# Reshaping a minibinder against a sensory rhodopsin transducer

The surface this binder covered was a set of strands and nearby loops on a sensory rhodopsin transducer from Pseudomonadota. It offered hydrophobic side chains, polar groups and exposed backbone to the strands of a 72-residue minibinder. All structures and binding outcomes here were computed predictions, not experimental measurements.

Target sequence: MSEALGKKVWAFPDAFLPAKGHPYKTTNHGDQFSHESLCIINYDKNSAEIVLDFLYEDQDPIENYIFTMKGKRSIHLRLDDIEINNQKLPREKPYSIVLKSNINVVAQLSRLDTTSEHNAFMTAMGWGSDV

Starting binder: SNRIEVLFEVGNALLARYRGRYYLTFLAPSGRALQHEVDGRDPARQREILREARKRGFITQAELDEALRKVQ

Modelled complex:
């Protein structure tokens, strides 16, 4: 397909799960606490096979978080809610994310930080790379 | 090989092999996700993880029953 949307490899150099923080009520839902969401679209008709690696400054990587997503779908993976070998990703530690996919996808990271009286929200598109 | 080999996928449960290692992973619509690295030659442990995932609400009873048949 000459007009494939996205890339097969994505990097997010600056990821960070803040401390849980204080509850913050959004207009649409109940209380929100600090988190990050990895947002992925697969605009292909075929399933995407995705591997995430999480890289840290002062500990070994957490590697090979694996899942599939159906074609023509969007997911919002809550990084504060994943559990790998009975462990959640550490909060208050800077990390990076590398996403690898067998087909082209598009990926974005968002963060809500509710640890202060002023809630902070940010989003960043990933750096897409051809393999 | 850098390809994921899907051994089975039943609802939110996925057993996959990647670079010689086996992973049993669950990605629920609620946004919760769970993964265990497993031994591909240990169906008893795989079944134990599937039953625990059912108890924790990652998969339905019907999905558990089907997945248990595929682990054999």
């Amino acid at each position: 397909m000459s007009e494939a949307l996205g890339k097969k490899v994505w990097a997010f150099p600056d990821a960070f799960l803040p401390a849980k923080g204080h509850p913050y009520k959004t207009t649409n839902h109940g209380d929100q606490f600090s988190h990050e969401s990895l947002c992925i679209i697969n605009y292909d008709k075929n399933s995407a096979e995705i591997v995430l690696d999480f890289l840290y400054e002062d500990q070994d990587p957490i590697e090979n978080y694996i899942f599939t997503m159906k074609g023509k779908r969007s997911i919002h993976l809550r990084l504060d809610d994943i559990e790998i070998n009975n462990q959640k990703l550490p909060r208050e530690k800077p990390y990076s994310i590398v996403l690898k996919s067998n087909i082209n996808v598009v990926a974005q990271l968002s963060r809500l930080d509710t640890t202060s009286e002023h809630n902070a929200f940010m989003t960043a598109m990933g750096w897409g790379s051809d393999v | 090989s850098n390809r994921i080999e899907v051994l089975f996928e039943v609802g939110n449960a996925l057993l996959a092999r990647y670079r010689g290692r086996y992973y049993l992973t669950f990605l629920a619509p609620s946004g919760r996700a769970l993964q265990h690295e497993v031994d591909g030659r240990d169906p008893a442990r795989q079944r134990e993880i599937l039953r625990e995932a059912r108890k924790r609400g990652f998969i339905t009873q019907a999905e558990l029953d089907e997945a248990l048949r595929k682990v054999q």

Each mutant carried one or two replacements in the binder and was compared with the baseline, the best design up to that point.

## Along the target's I66 strand

I to N at position 4 weakened the modelled interaction. This loop residue had packed against the target's E49, V51 and I66. Asparagine gained a backbone hydrogen bond to E49 but left V51, and its polar amide was probably a poorer partner for I66.

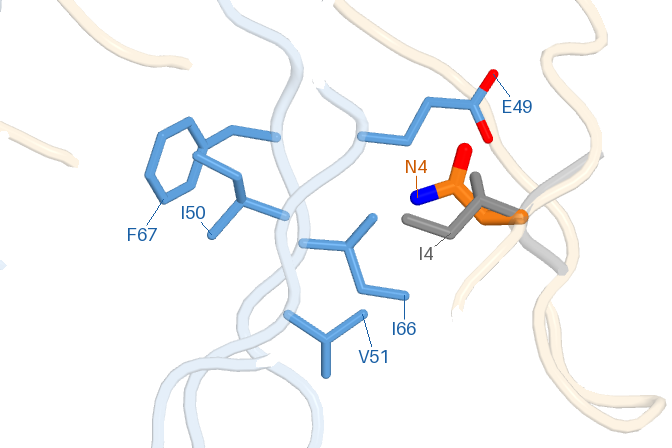
I to N at position 4 near target E49, V51 and I66, with the old side chain gray, the new one orange and target residues blue. Only one of the repeated predictions is pictured each time, with dashes for its possible hydrogen bonds; some don't hold up in repeat predictions, and the text doesn't count them.

With Y to H at position 23 and T to W at position 25, the mutant ranked far lower. In binder strand 3, Y23 had hydrogen-bonded to target N64 and packed on N64 and I66, while T25 bonded to the I66 backbone. The mutant could not be placed reliably, so its contacts were unknown.

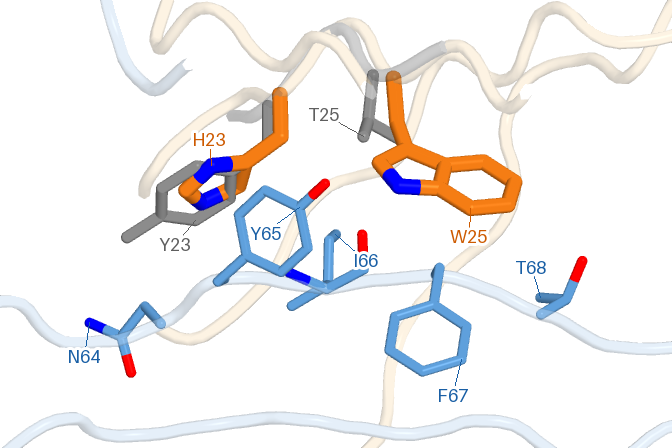
Y to H at position 23 and T to W at position 25, beside target N64 through T68.

On its own, Y to H at position 23 also made the modelled interface deteriorate sharply, again leaving the binding arrangement uncertain. This replacement therefore sufficed for a large loss. The shorter histidine presumably could not both reach target N64 and cover I66.

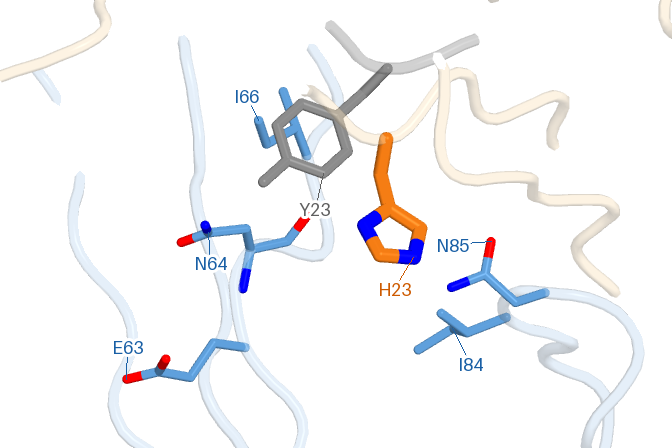
Y to H at position 23, laid onto the earlier design's pose near target N64 and I66.

## The margins near target D81, V51 and T68

F to L at position 26 with R to K at position 32 left the ranking about level. The old residues, in strands 3 and 4, had only grazed target Y65 and D81, respectively. Neither new one kept a lasting contact, but there had been little to lose.

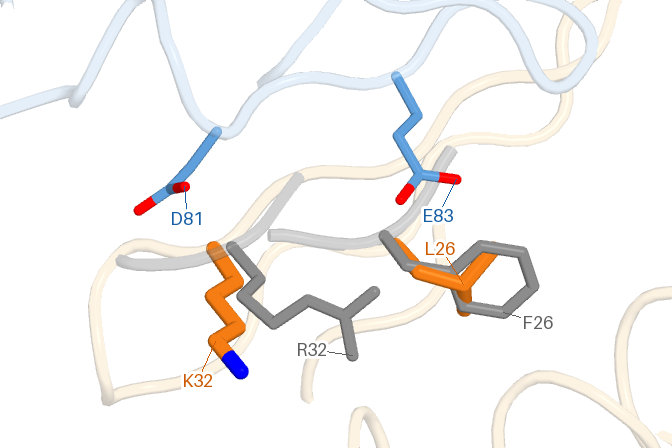
F to L at position 26 and R to K at position 32, with target D81 and E83.

Combining Y to D at position 18 with R to S at position 32 made little difference to predicted stability. Aspartate, in strand 2, gave up the tyrosine's packing on target V51, N64 and I66. However, serine hydrogen-bonded to target D81, and binder R19 no longer sat near the like-charged target K100. Gains and losses may have cancelled.

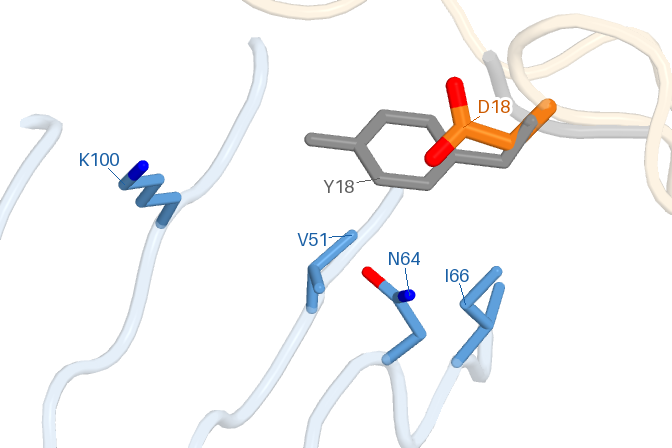
Y to D at position 18, near target V51, N64, I66 and K100.

E to S at position 9 together with L to P at position 14 was predicted to destabilize the complex. In strand 1, the hydrogen bond from E9 to target T68 disappeared, as did L14's packing on target F67 from strand 2. Proline can also disrupt a strand, but either replacement could have been responsible.

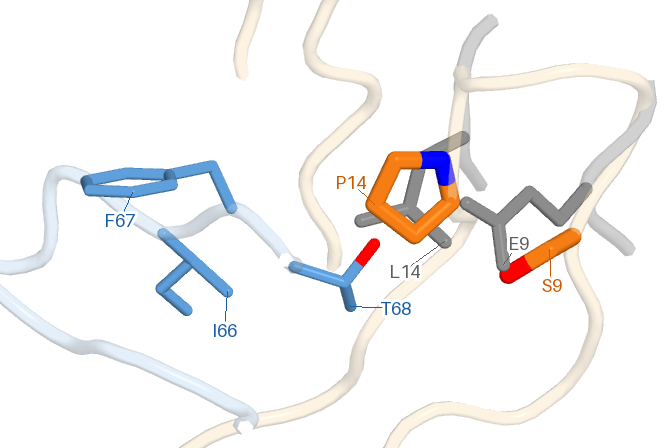
E to S at position 9 and L to P at position 14, beside target I66, F67 and T68.

## Around target Y65, I66 and F67

After L to F at position 27, the modelled interaction was about as strong as before. This strand 3 side chain moved from target F67 to I75 and L77, while binder A33 and L34 lost packing on target Y65 and E83. The ring seemed merely to trade one hydrophobic contact for another.

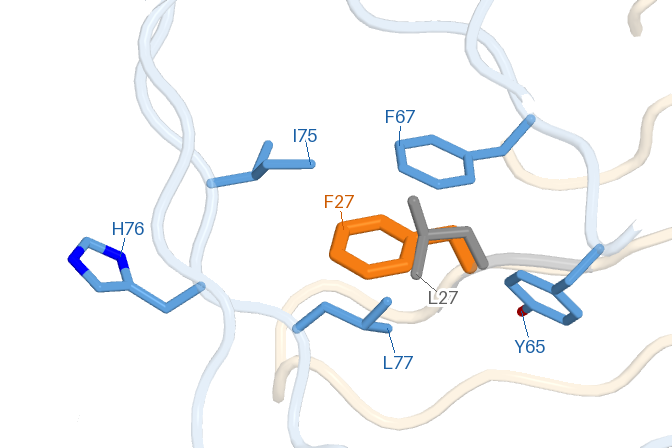
L to F at position 27, among target Y65, F67, I75 and L77.

The mutant with T to L at position 25 and R to H at position 56 ranked alongside the baseline. Leucine exchanged the hydrogen bond to the target's I66 backbone for packing on I66 and F67. In the helix, histidine lost the salt bridge to target E83. Binder R3 formed a salt bridge with target E49, possibly compensating, although binder E9 and L14 lost their holds on T68 and F67.

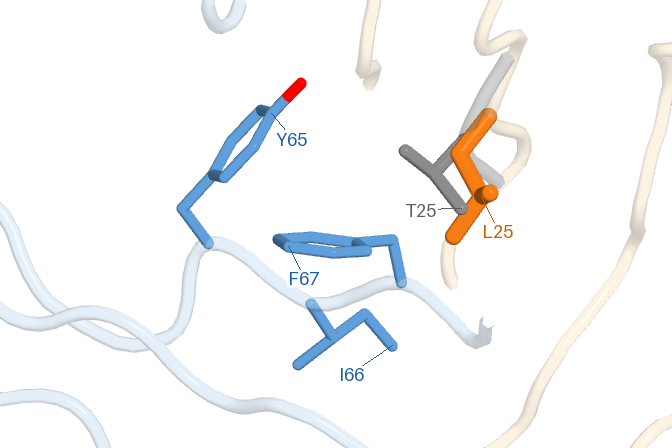
T to L at position 25, facing target Y65, I66 and F67.

With I to L at position 4 and T to N at position 25, the modelled interface improved, and this mutant became the baseline. Leucine left target V51 and gained a backbone hydrogen bond to E49, as asparagine had, but kept a hydrophobic side chain against I66. N25 preserved the bond to the I66 backbone, added one to target Y65 and packed on both. Binder N2 also reached target S101. The separate contributions remained unknown.

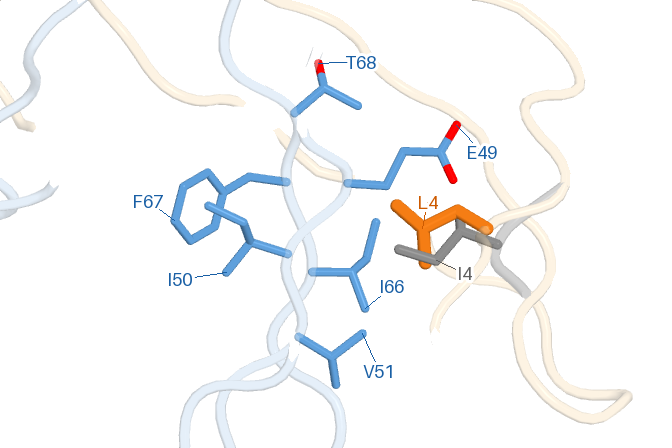
I to L at position 4, near target E49, V51 and I66.

L to F at position 4 plus Y to F at position 18 lowered the ranking. F4 spread beyond target E49 and I66 onto I50, V51, F67 and T68, while F18 kept the tyrosine's packing on V51 and N64. Binder L14 lost contact with I66. The contacts did not clearly explain the decline, though the larger ring at position 4 may have crowded its neighbours.

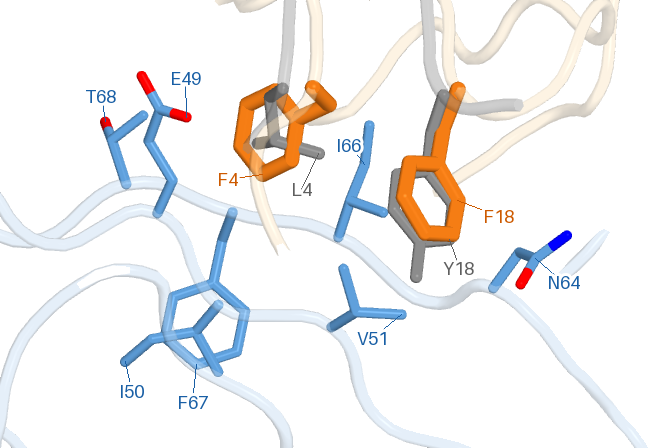
L to F at position 4 and Y to F at position 18, with target E49, V51, N64 and I66.

Pairing E to S at position 9 with Q to F at position 35 made the modelled interaction much weaker. Serine again lost the bond to target T68. In strand 4, phenylalanine packed on target Y65, F67, I82 and I84, but could not reproduce glutamine's hydrogen bonds to the N64 and I66 backbone. Covering those polar groups without a partner may have been costly, although this replacement was never tested alone.

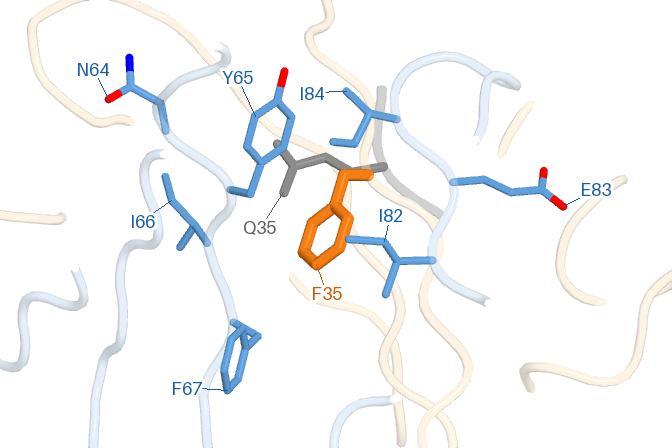
Q to F at position 35, among target N64, Y65, I66, F67, I82 and I84.

L to Q at position 27 was predicted to stabilize the complex and was carried forward. Glutamine still packed on target F67 and added a hydrogen bond to Y65. Neither leucine nor phenylalanine could offer that polar tip, which probably explained the gain.

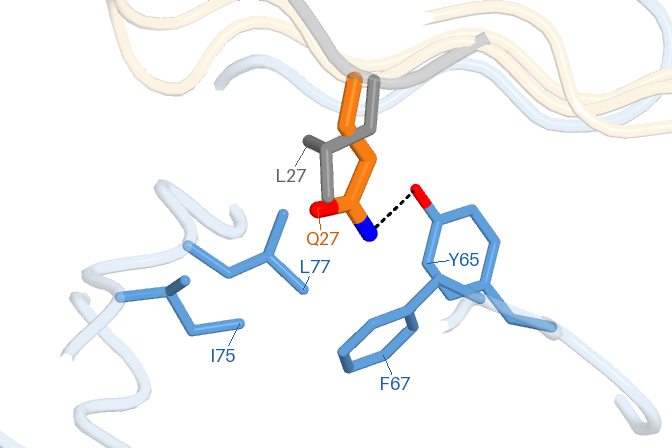
L to Q at position 27, beside target Y65 and F67.

## The target's D81 to N86 edge and the binder's strand 2

With E to A at position 37 and R to K at position 56, the modelled interface deteriorated. Alanine kept strand 4's backbone hydrogen bond to target N85. Lysine lost the salt bridge to target E83, and binder N2 let go of target K100 and S101. That bridge had earlier been lost without a net penalty, so the cause was unclear.

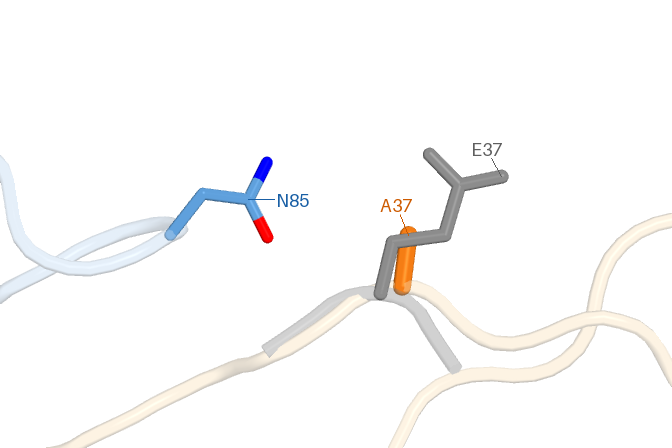
E to A at position 37, next to target N85.

A to G at position 33 ranked higher and gave a new baseline. Glycine retained strand 4's backbone hydrogen bonds with target D81 and E83 while giving up packing on I82. Binder Q27 now reached target L77, suggesting that removing the methyl group allowed a closer fit.

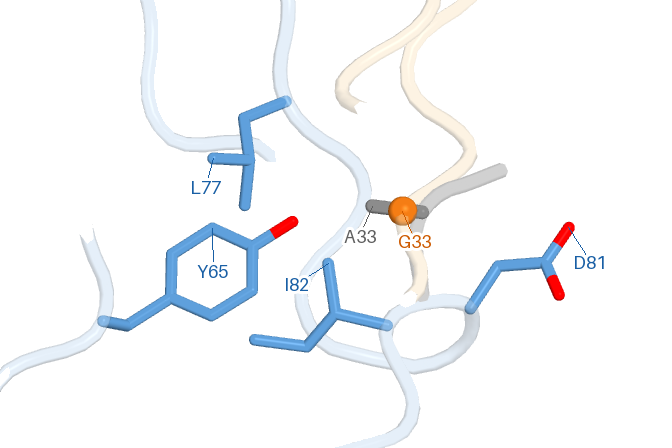
A to G at position 33, near target Y65, L77, D81 and I82.

L to Y at position 34 hardly moved the predicted stability. Leucine had packed on target E83 from strand 4, whereas tyrosine only brushed Y65, E83 and N86. New contacts from binder H36 to target N85 and N86 may have balanced the loss.

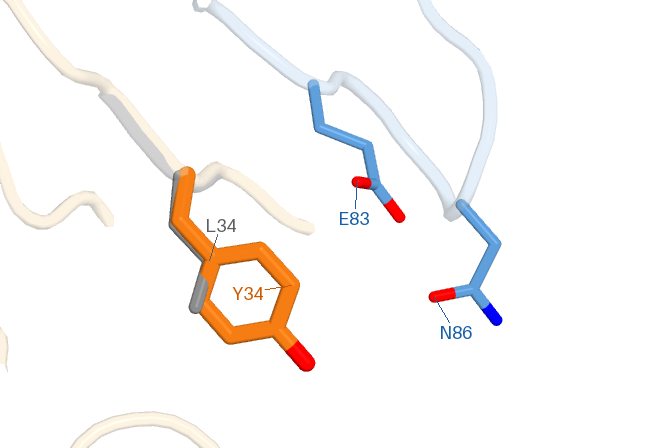
L to Y at position 34, beside target E83 and N86.

L to F at position 15 left the modelled interface essentially as good as before. Neither side chain at this strand 2 position held on to the target. Elsewhere, binder Y18 regained target I66 and binder L4 lost its backbone bond to E49.

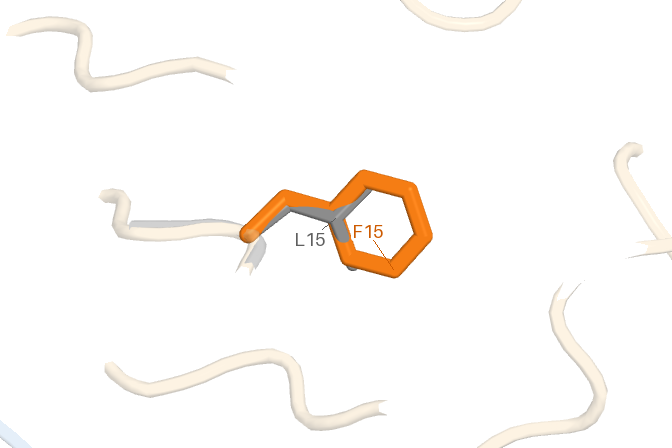
L to F at position 15, with no target residue close enough to draw.

## The whole interface

The best design carried I to L at position 4, T to N at position 25, L to Q at position 27 and A to G at position 33. It ranked far higher than the start, with a confidently predicted interface.

Final binder: SNRLEVLFEVGNALLARYRGRYYLNFQAPSGRGLQHEVDGRDPARQREILREARKRGFITQAELDEALRKVQ

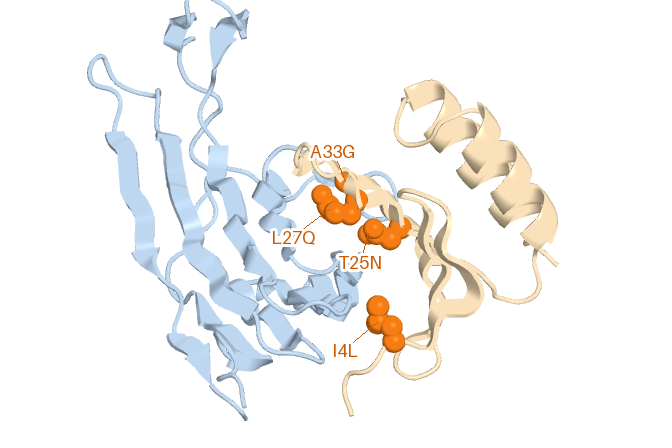
The final complex, with the target pale blue, the binder pale orange and side chains differing from the start as orange spheres.

The predictions favored a binder whose strand 4 paired backbone to backbone with target R78, D81, E83 and N85, with glycine at position 33. Against target N64 through F67, they favored side chains that both packed and hydrogen-bonded: tyrosine at binder position 23, glutamine at 27 and, on evidence from paired replacements, asparagine at 25 and glutamine at 35. Medium-sized hydrophobic residues at binder positions 4 and 14 covered target I66, and binder E9 supplied a bond to T68.

Binder positions 15, 26, 32 and 34 tolerated the replacements tried. The predictions argued against histidine at 23 and asparagine at 4 and, less directly, against serine at 9, proline at 14 and phenylalanine at 4 or 35. Overall, they favored a close fit that satisfied the target's polar groups over added hydrophobic bulk.